The target is a HigA2-like protein from Vibrio that contains a helix-turn-helix domain. Its binding site combines a helical surface with an extended stretch near the C-terminus.

Target sequence: MENVKEAKDIRQDNQDIKYIIMDKIIHIKKINRYNQDLIGQMLSVSQPRVSDLLAKKTDKFSIDILLDYLRVFGWSLNLSMSKTGKLQVKLDKISPNFTGITYSHK

The binder is an antibody Fv, starting as: VH: EVQLVQSGAEVKKPGSSVKVSCKASGGSFRYYAFSWVRQAPGQGLEWMGVIITLGGNTNYAQKFQGRVTITADESTSTAYMELSSLRSEDTAVYYCARQYAPSGGLFSWGQGTLVTVSS VL: NFMLTQPHSVSESPGKTVTISCTRSSGSIGDSFVQWYQQRPGSAPTTVIYENNKRPSGVPDRFSGSIDSSSNSASLTISGLKTEDEADYYCQSFDGGTLSAVFGGGTKLTVL

Computed backbone of the complex, before any changes:
């Protein structure tokens, strides 16, 4: 039982969550060849803000705002704890469904 | 799923303005982008512009720059398109559609709003 | 900005396969995603292909999309053609540099 380690791991888990979201956004930018101007327009943020995001400056972003950005790109984040207290992070794509459009999961 | 319901048909005089509404239901309006697309009788689809609801950023097709204003009201889950200085060539069916921002694909099309500019 | 060119009309018999082309005038077709919309007379468009080759839920698998970089074009292919497929079809691409959509001129599909 690592209760003290789990408390310290919660702060590290917060940093890990931010990195996971930022890495996903960077990956989306890379595979779609979005430039920084497009990212700024999509997220309605300034170019210095985009630069901070792409440089993964976690101290400049809250998890809340990063979750907003992730949702703009059509992804959601699910958090759970394992029975051993390990944080589990899952990213799920919000797929469009047409002719009776339904998101495939949430 | 997101469903879009547009305001009713309008008849306008040249030189006037029209404002078409697009009410969204069944989703999180805050995270959507909305495009407006028009179709003149017997013609193809013509993109007019987009609003990204988060932060309110807009982009307009160059043809409509200066005449079109696209807005979104999160409290009523409604997007709007206003076209000014109407001419007979603006007679068309106007559609709103939810835009999937990463791909630019249009989903959840509204039923369309006929705007007739009588000349 | 670029233009997307589609044939004005195509026709084919039920049960056969038809391909509708969408050619990009400048830049690479692979620089952005291509979508395809079906529009029956008097109706709003519906999305049949998104992100080059993906089908929304409810769209039959006889609809498929592809990209060909050598011809700088996208294609919508409809196999096992049915009379209900008779409609106008539009390709659309997103200009990443300007945050704007570009539509092709549309193709009328007739099923004889």
């Amino acid at each position: 039982m690592e209760n003290v380690k789990e408390a310290k791991d919660i702060r590290q888990d917060n940093q890990d969550i931010k990195y996971i979201i930022m890495d996903k956004i960077i990956h989306i930018k890379k595979i779609n060849r979005y430039n920084q101007d497009l990212i700024g327009q999509m997220l309605s943020v300034s170019q210095p803000r985009v630069s901070d995001l792409l440089a993964k400056k976690t101290d400049k972003f809250s998890i809340d705002i990063l979750l907003d950005y992730l949702r703009v790109f059509g992804w959601s984040l699910n958090l759970s704890m394992s029975k051993t207290g390990k944080l589990q992070v899952k990213l799920d794509k919000i797929s469009p469904n047409f002719t009776g459009i339904t998101y495939s999961h949430k | 799923e997101v469903q879009l319901v547009q305001s009713g048909a309008e008849v306008k005089k040249p030189g006037s303005s029209v404002k078409v509404s697009c009410k969204a239901s069944g989703g999180s309006f805050r995270y959507y982008a909305f495009s407006w697309v028009r179709q003149a009788p017997g013609q193809g689809l013509e993109w007019m512009g987009v609003i990204i609801t988060l932060g309110g950023n807009t982009n307009y097709a160059q043809k409509f720059q200066g005449r079109v204003t696209i807005t979104a009201d999160e409290s009523t889950s409604t997007a709007y398109m206003e076209l000014s200085s109407l001419r007979s060539e603006d007679t068309a069916v106007y559609y709103c559609a939810r835009q999937y921002a990463p791909s630019g694909g249009l989903f959840s099309w509204g039923q369309g709003t006929l705007v007739t500019v009588s000349s | 900005n670029f233009m997307l060119t589609q044939p004005h009309s195509v026709s084919e018999s039920p049960g056969k396969t038809v391909t509708i082309s969408c050619t990009r005038s400048s830049g690479s077709i692979g620089d952005s995603f291509v979508q395809w919309y079906q529009q029956r007379p008097g109706s709003a468009p519906t999305t049949v292909i998104y992100e080059n080759n993906k089908r929304p839920s409810g769209v039959p698998d006889r609809f498929s999309g592809s990209i060909d970089s050598s011809s700088n074009s996208a294609s919508l292919t409809i196999s096992g053609l049915k009379t209900e497929d008779e409609a106008d079809y539009y390709c659309q691409s997103f200009d990443g540099g300007t945050l704007s959509a570009v539509f092709g001129g549309g193709t009328k599909l007739t099923v004889l």

Every structure and outcome here is computed, and nothing is measured. Numbering runs sequentially along each chain, not by an antibody scheme. Binder residues are marked heavy or light, and unmarked residues belong to the target. Each trial makes a replacement in the parent, the best design so far.

Problem: What is the binding verdict on heavy F107D?

Solution: Favorable, with much stronger predicted binding. In CDR-H3, phenylalanine rests against P96 and F98. Aspartate keeps those contacts and hydrogen-bonds to the N97 backbone, while its own backbone pairs with that of T99. The pose shifts, and heavy V2 also reaches N97. A small polar residue seems to suit this loop's exposed backbone. This variant becomes the parent.

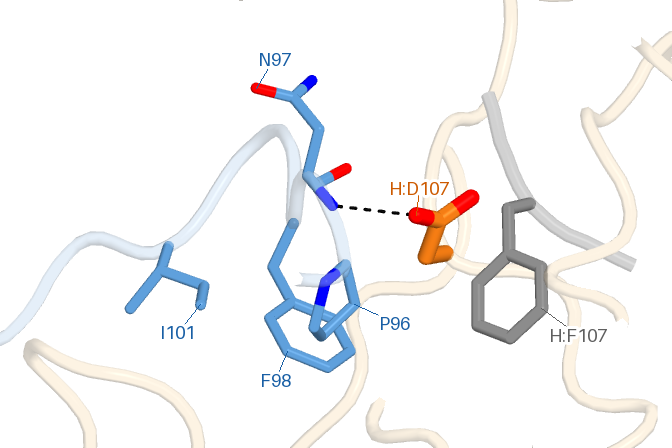
Heavy F107D, with the old side chain gray, the new one orange, and target P96, N97, F98 and I101 blue. Only one of the repeated predictions is pictured each time, with dashes for its possible hydrogen bonds; a bond that most other predictions lack is treated as absent in the text.

Problem: Is the effect of heavy R98Y on affinity positive, negative, or null?

Solution: Negative, as modelled. This CDR-H3 arginine only grazes S95, P96 and N97, and tyrosine makes no lasting contact. Heavy W109 loses its backbone hydrogen bond to T99, so the bulky ring may disturb its neighbors.

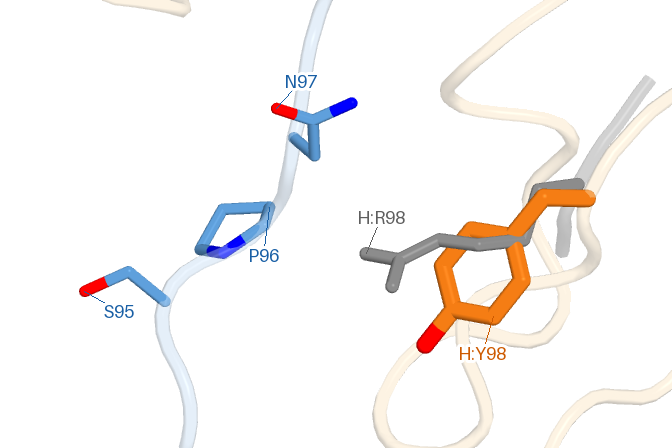
Heavy R98Y near target S95, P96 and N97.

Problem: Does heavy S28T cost us anything in binding?

Solution: No, predicted binding holds. Serine and threonine alike just brush R71 from CDR-H1, apparently leaving the extra methyl group little to do. The parent is unchanged.

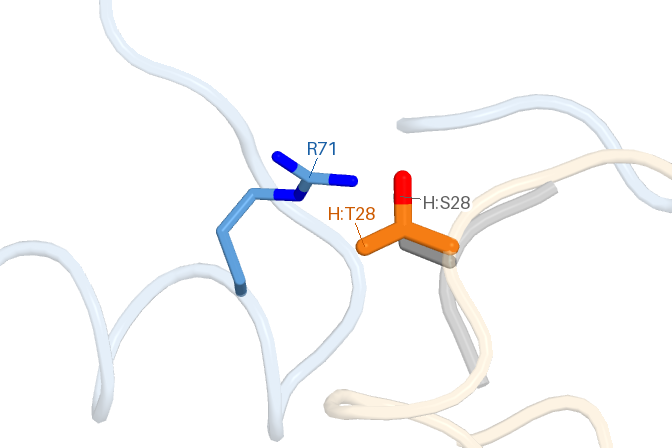
Heavy S28T near target R71.

Problem: Does light G96F retain, exceed, or fall short of the parent's binding?

Solution: It is predicted to fall short. Phenylalanine in CDR-L3 leans on Y34 and L38, which glycine hardly reaches, but heavy-chain hydrogen bonds to N97 and T99 disappear. Fitting the ring may pull the binder off that loop.

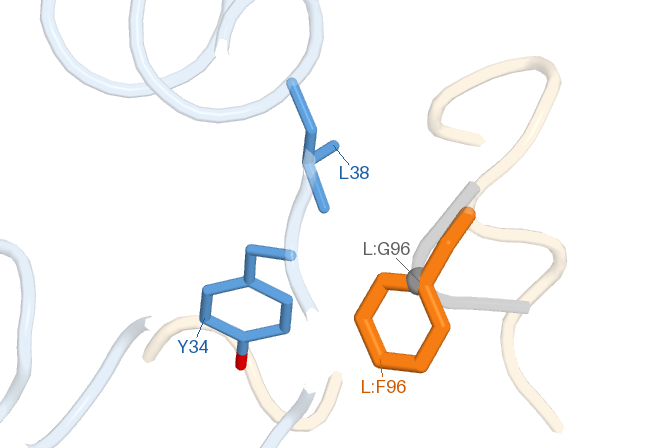
Light G96F beside target Y34 and L38.

Problem: Does heavy R98T reduce the binder's hold on the target?

Solution: No, the computed hold is about the same. Threonine gives up arginine's glancing contacts with S95 through N97, and heavy N57 gains a hydrogen bond to S44. Arginine thus looks dispensable, which points to tyrosine's shape as the earlier difficulty. The parent keeps arginine.

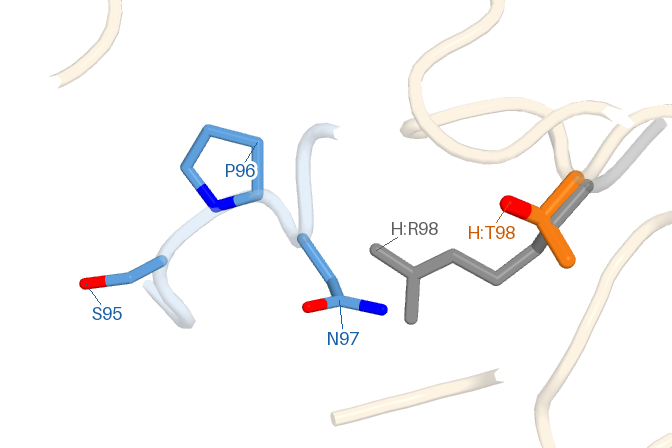
Heavy R98T near target S95, P96 and N97.

Problem: After heavy P102S, does the binder attach better than before?

Solution: No, it is expected to attach less well. The CDR-H3 proline sits against G74 and K93, whereas serine makes a backbone hydrogen bond to N32. Heavy Y100 and heavy D107 also lose contacts, suggesting that proline's rigidity positions the loop.

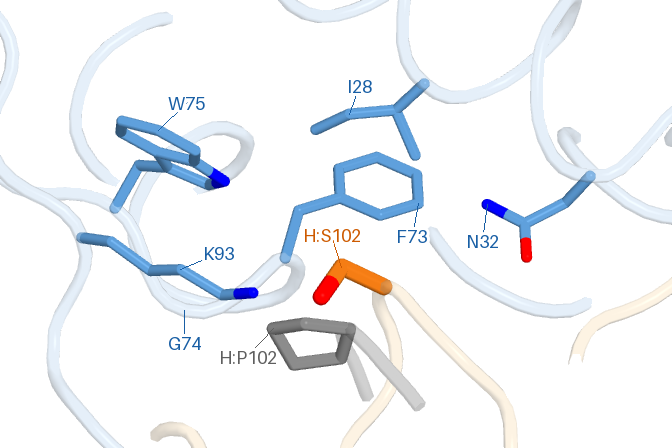
Heavy P102S with target N32, F73, G74 and K93.

Problem: What is the verdict on heavy Y31E?

Solution: Unfavorable, with much weaker predicted binding. The CDR-H1 tyrosine lies against D68 and R71 and hydrogen-bonds to D68. Glutamate merely skims R71. It lacks the ring's broad surface, and D68 probably repels its charge.

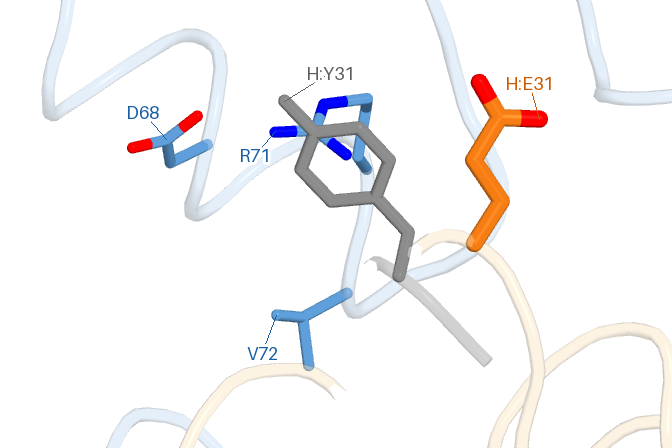
Heavy Y31E beside target D68, R71 and V72.

Problem: Is the effect of heavy S108G positive, negative, or null?

Solution: Negative for computed affinity. This CDR-H3 serine hydrogen-bonds to both the backbone and side chain of N97. Glycine, with no hydroxyl, retains neither bond and only grazes T99. Heavy V2 lets go of N97 too, so serine likely supports a wider polar network.

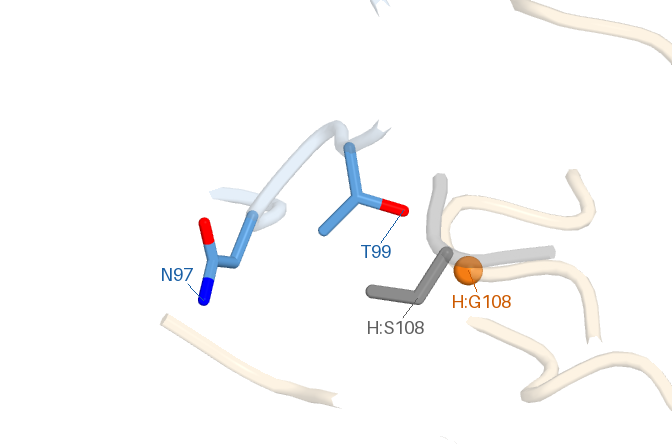
Heavy S108G near target N97 and T99.

Problem: Does heavy Y100I cost any binding?

Solution: Yes, some predicted binding is lost. Tyrosine in CDR-H3 spans I94, S95 and P96 and hydrogen-bonds to the I94 backbone. Isoleucine touches only P96, presumably because it lacks both the reach and the hydroxyl.

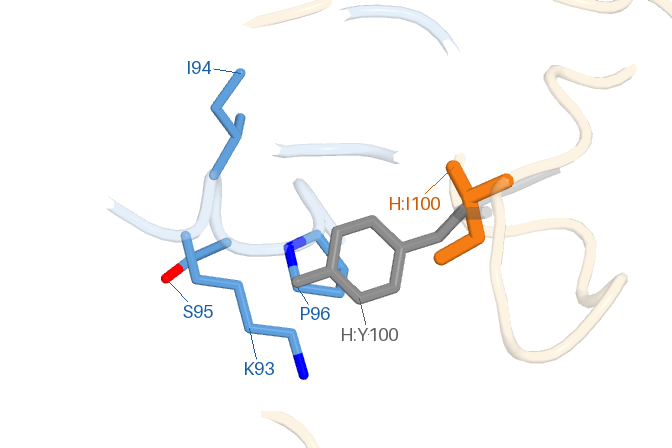
Heavy Y100I alongside target K93 through P96.

Problem: Does heavy N57T match, exceed, or fall short of the parent's binding?

Solution: It roughly matches it in the prediction. Threonine in CDR-H2 stays against Q41 but drops asparagine's hydrogen bond to that residue's backbone. Either the bond matters little, or a new one between heavy S28 and R71 compensates. The replacement is not carried forward.

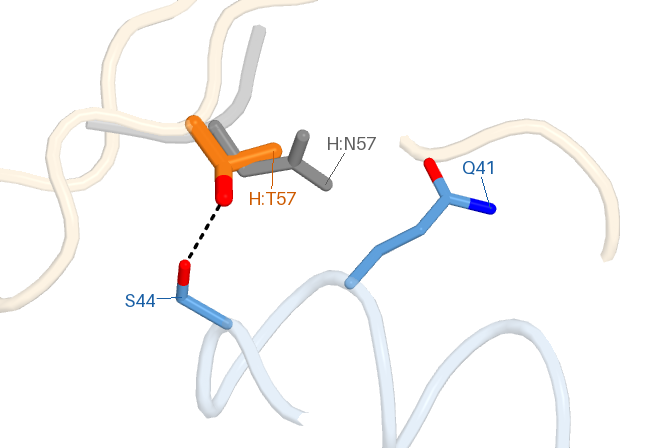
Heavy N57T near target Q41 and S44.

Problem: Does heavy P102R reduce the binder's hold?

Solution: Yes, the modelled hold is greatly reduced. Proline's contacts with G74 and K93 vanish, and the binder adopts a different pose, with arginine touching V89 and pairing backbones with L87. As with serine, losing proline may unsettle CDR-H3.

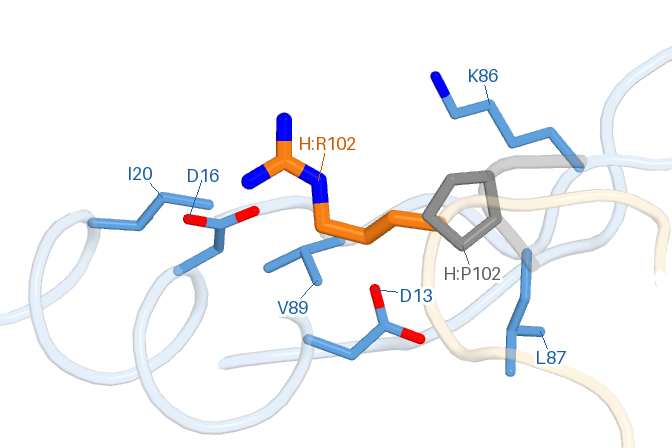
Heavy P102R, with the old binder laid onto the new pose, near target K86, L87 and V89.

Problem: Does the binder attach better after heavy D107L?

Solution: No, it is predicted to attach far less well. Leucine touches P96 and F98, as the original phenylalanine does, but forfeits aspartate's hydrogen bonds to N97 and T99. Both hydrophobic residues fare poorly, implying that nonpolar contact alone is insufficient here.

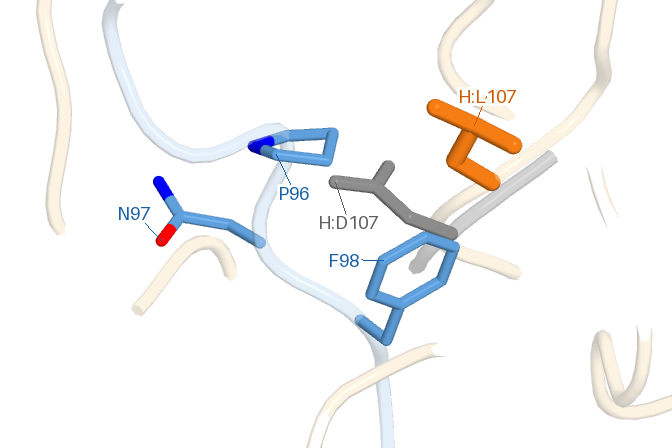
Heavy D107L beside target P96, N97 and F98.

Problem: What is the binding verdict on heavy I52Y?

Solution: Favorable, with stronger computed binding. Both residues meet M42 from CDR-H2. An aromatic ring may cover methionine better, though the contacts themselves do not explain the gain. This variant becomes the parent.

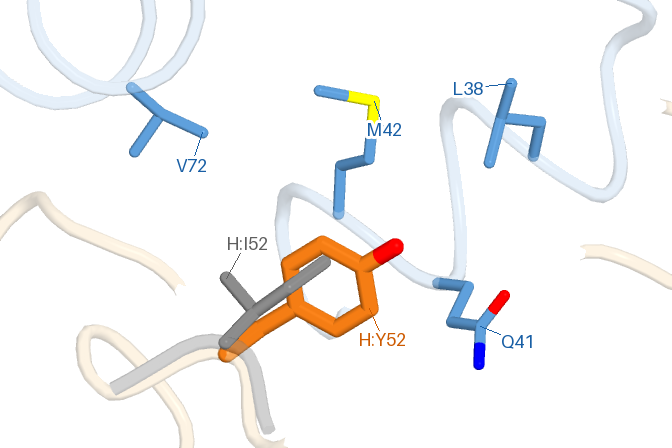
Heavy I52Y with target L38, Q41, M42 and V72.

Problem: Is the effect of heavy Y31K on affinity positive, negative, or null?

Solution: Negative, by prediction. Lysine keeps contact with D68 and R71 and trades tyrosine's hydrogen bond for a salt bridge to D68, while heavy P102 leaves G74 and K93. Even a complementary charge seems no substitute for the ring.

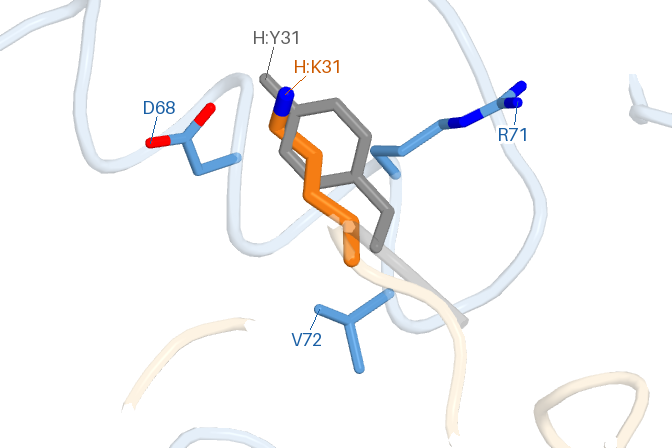
Heavy Y31K beside target D68, R71 and V72.

Problem: Does light P56E cost us anything in binding?

Solution: Yes, the predicted loss is large. The CDR-L2 proline nestles against F98 and I101. Glutamate touches N97 instead, and heavy D107 loses its F98 contact and T99 hydrogen bond. A charge probably suits this hydrophobic patch poorly.

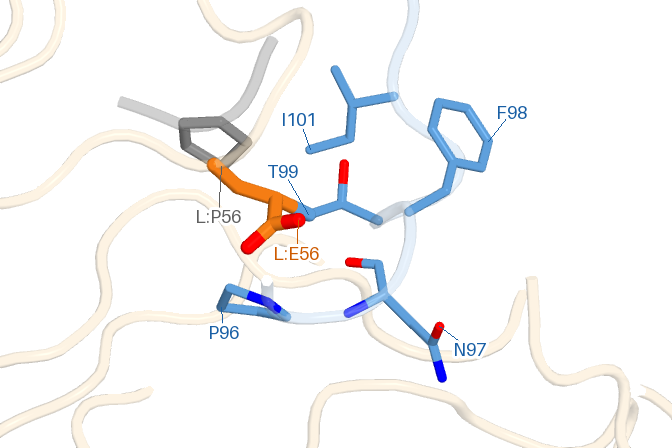
Light P56E near target N97, F98 and I101.

Problem: Does heavy G55N retain, exceed, or fall short of the parent's binding?

Solution: It falls short in the model. Glycine in CDR-H2 scarcely meets S44, while asparagine rests on it and hydrogen-bonds to the M42 and L43 backbones. However, heavy Y100 loses its bond to I94 and heavy A101 leaves F73, so the local gain may come at CDR-H3's expense.

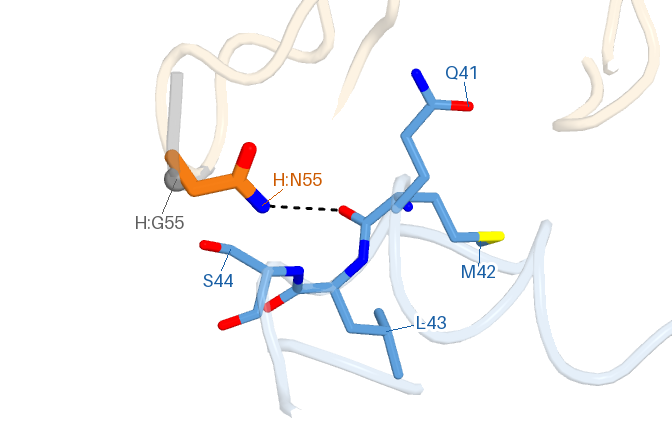
Heavy G55N alongside target Q41 through S44.

Problem: Does heavy G104L reduce the binder's hold?

Solution: No, the predicted hold becomes firmer. Glycine makes no lasting contact, whereas leucine reaches from CDR-H3 to Y34 and L38, plausibly burying their nonpolar surfaces. Light D31 loses a salt bridge to R33, but the light chain gains backbone hydrogen bonds to R33 and N35. The replacement is kept.

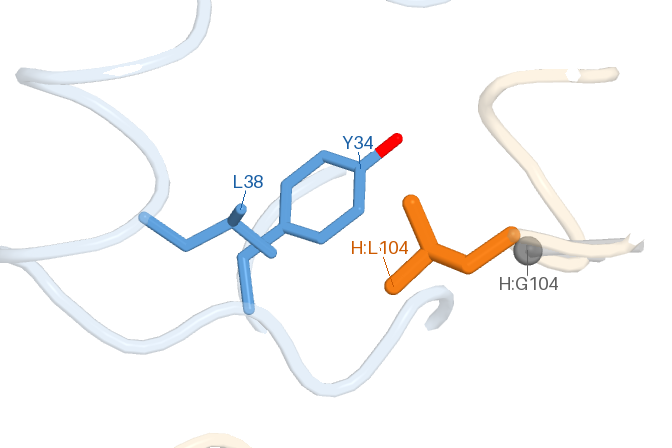
Heavy G104L beside target Y34 and L38.

The best design overall is heavy F107D + I52Y + G104L, which is predicted to bind far better than the start and has a confidently modelled interface.

Final sequence: VH: EVQLVQSGAEVKKPGSSVKVSCKASGGSFRYYAFSWVRQAPGQGLEWMGVIYTLGGNTNYAQKFQGRVTITADESTSTAYMELSSLRSEDTAVYYCARQYAPSLGLDSWGQGTLVTVSS VL: NFMLTQPHSVSESPGKTVTISCTRSSGSIGDSFVQWYQQRPGSAPTTVIYENNKRPSGVPDRFSGSIDSSSNSASLTISGLKTEDEADYYCQSFDGGTLSAVFGGGTKLTVL

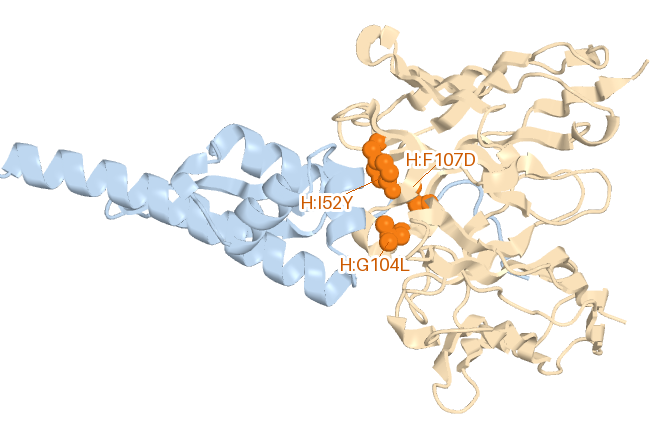
The final complex, with the target pale blue, the binder pale orange, and side chains that differ from the start as orange spheres.

The predictions favor a binder that grips both the helices and the C-terminal stretch. Along that stretch, they favor small polar side chains, heavy D107 and heavy S108, for hydrogen bonds around N97. Heavy Y100 supplies a long aromatic reach to I94, and light P56 a nonpolar surface for F98 and I101.

On the helical side, they favor tyrosine at heavy 31 against D68 and R71, tyrosine at heavy 52 against M42, and leucine at heavy 104 against L38 and nearby Y34. Proline at heavy 102 probably keeps CDR-H3 in shape, while heavy 28, 57 and 98 tolerate threonine.

They disfavor hydrophobic residues at heavy 107, either charge at heavy 31, glutamate at light 56, rings at heavy 98 or light 96, and asparagine at heavy 55. A new local contact seems to help only when the main contacts elsewhere survive.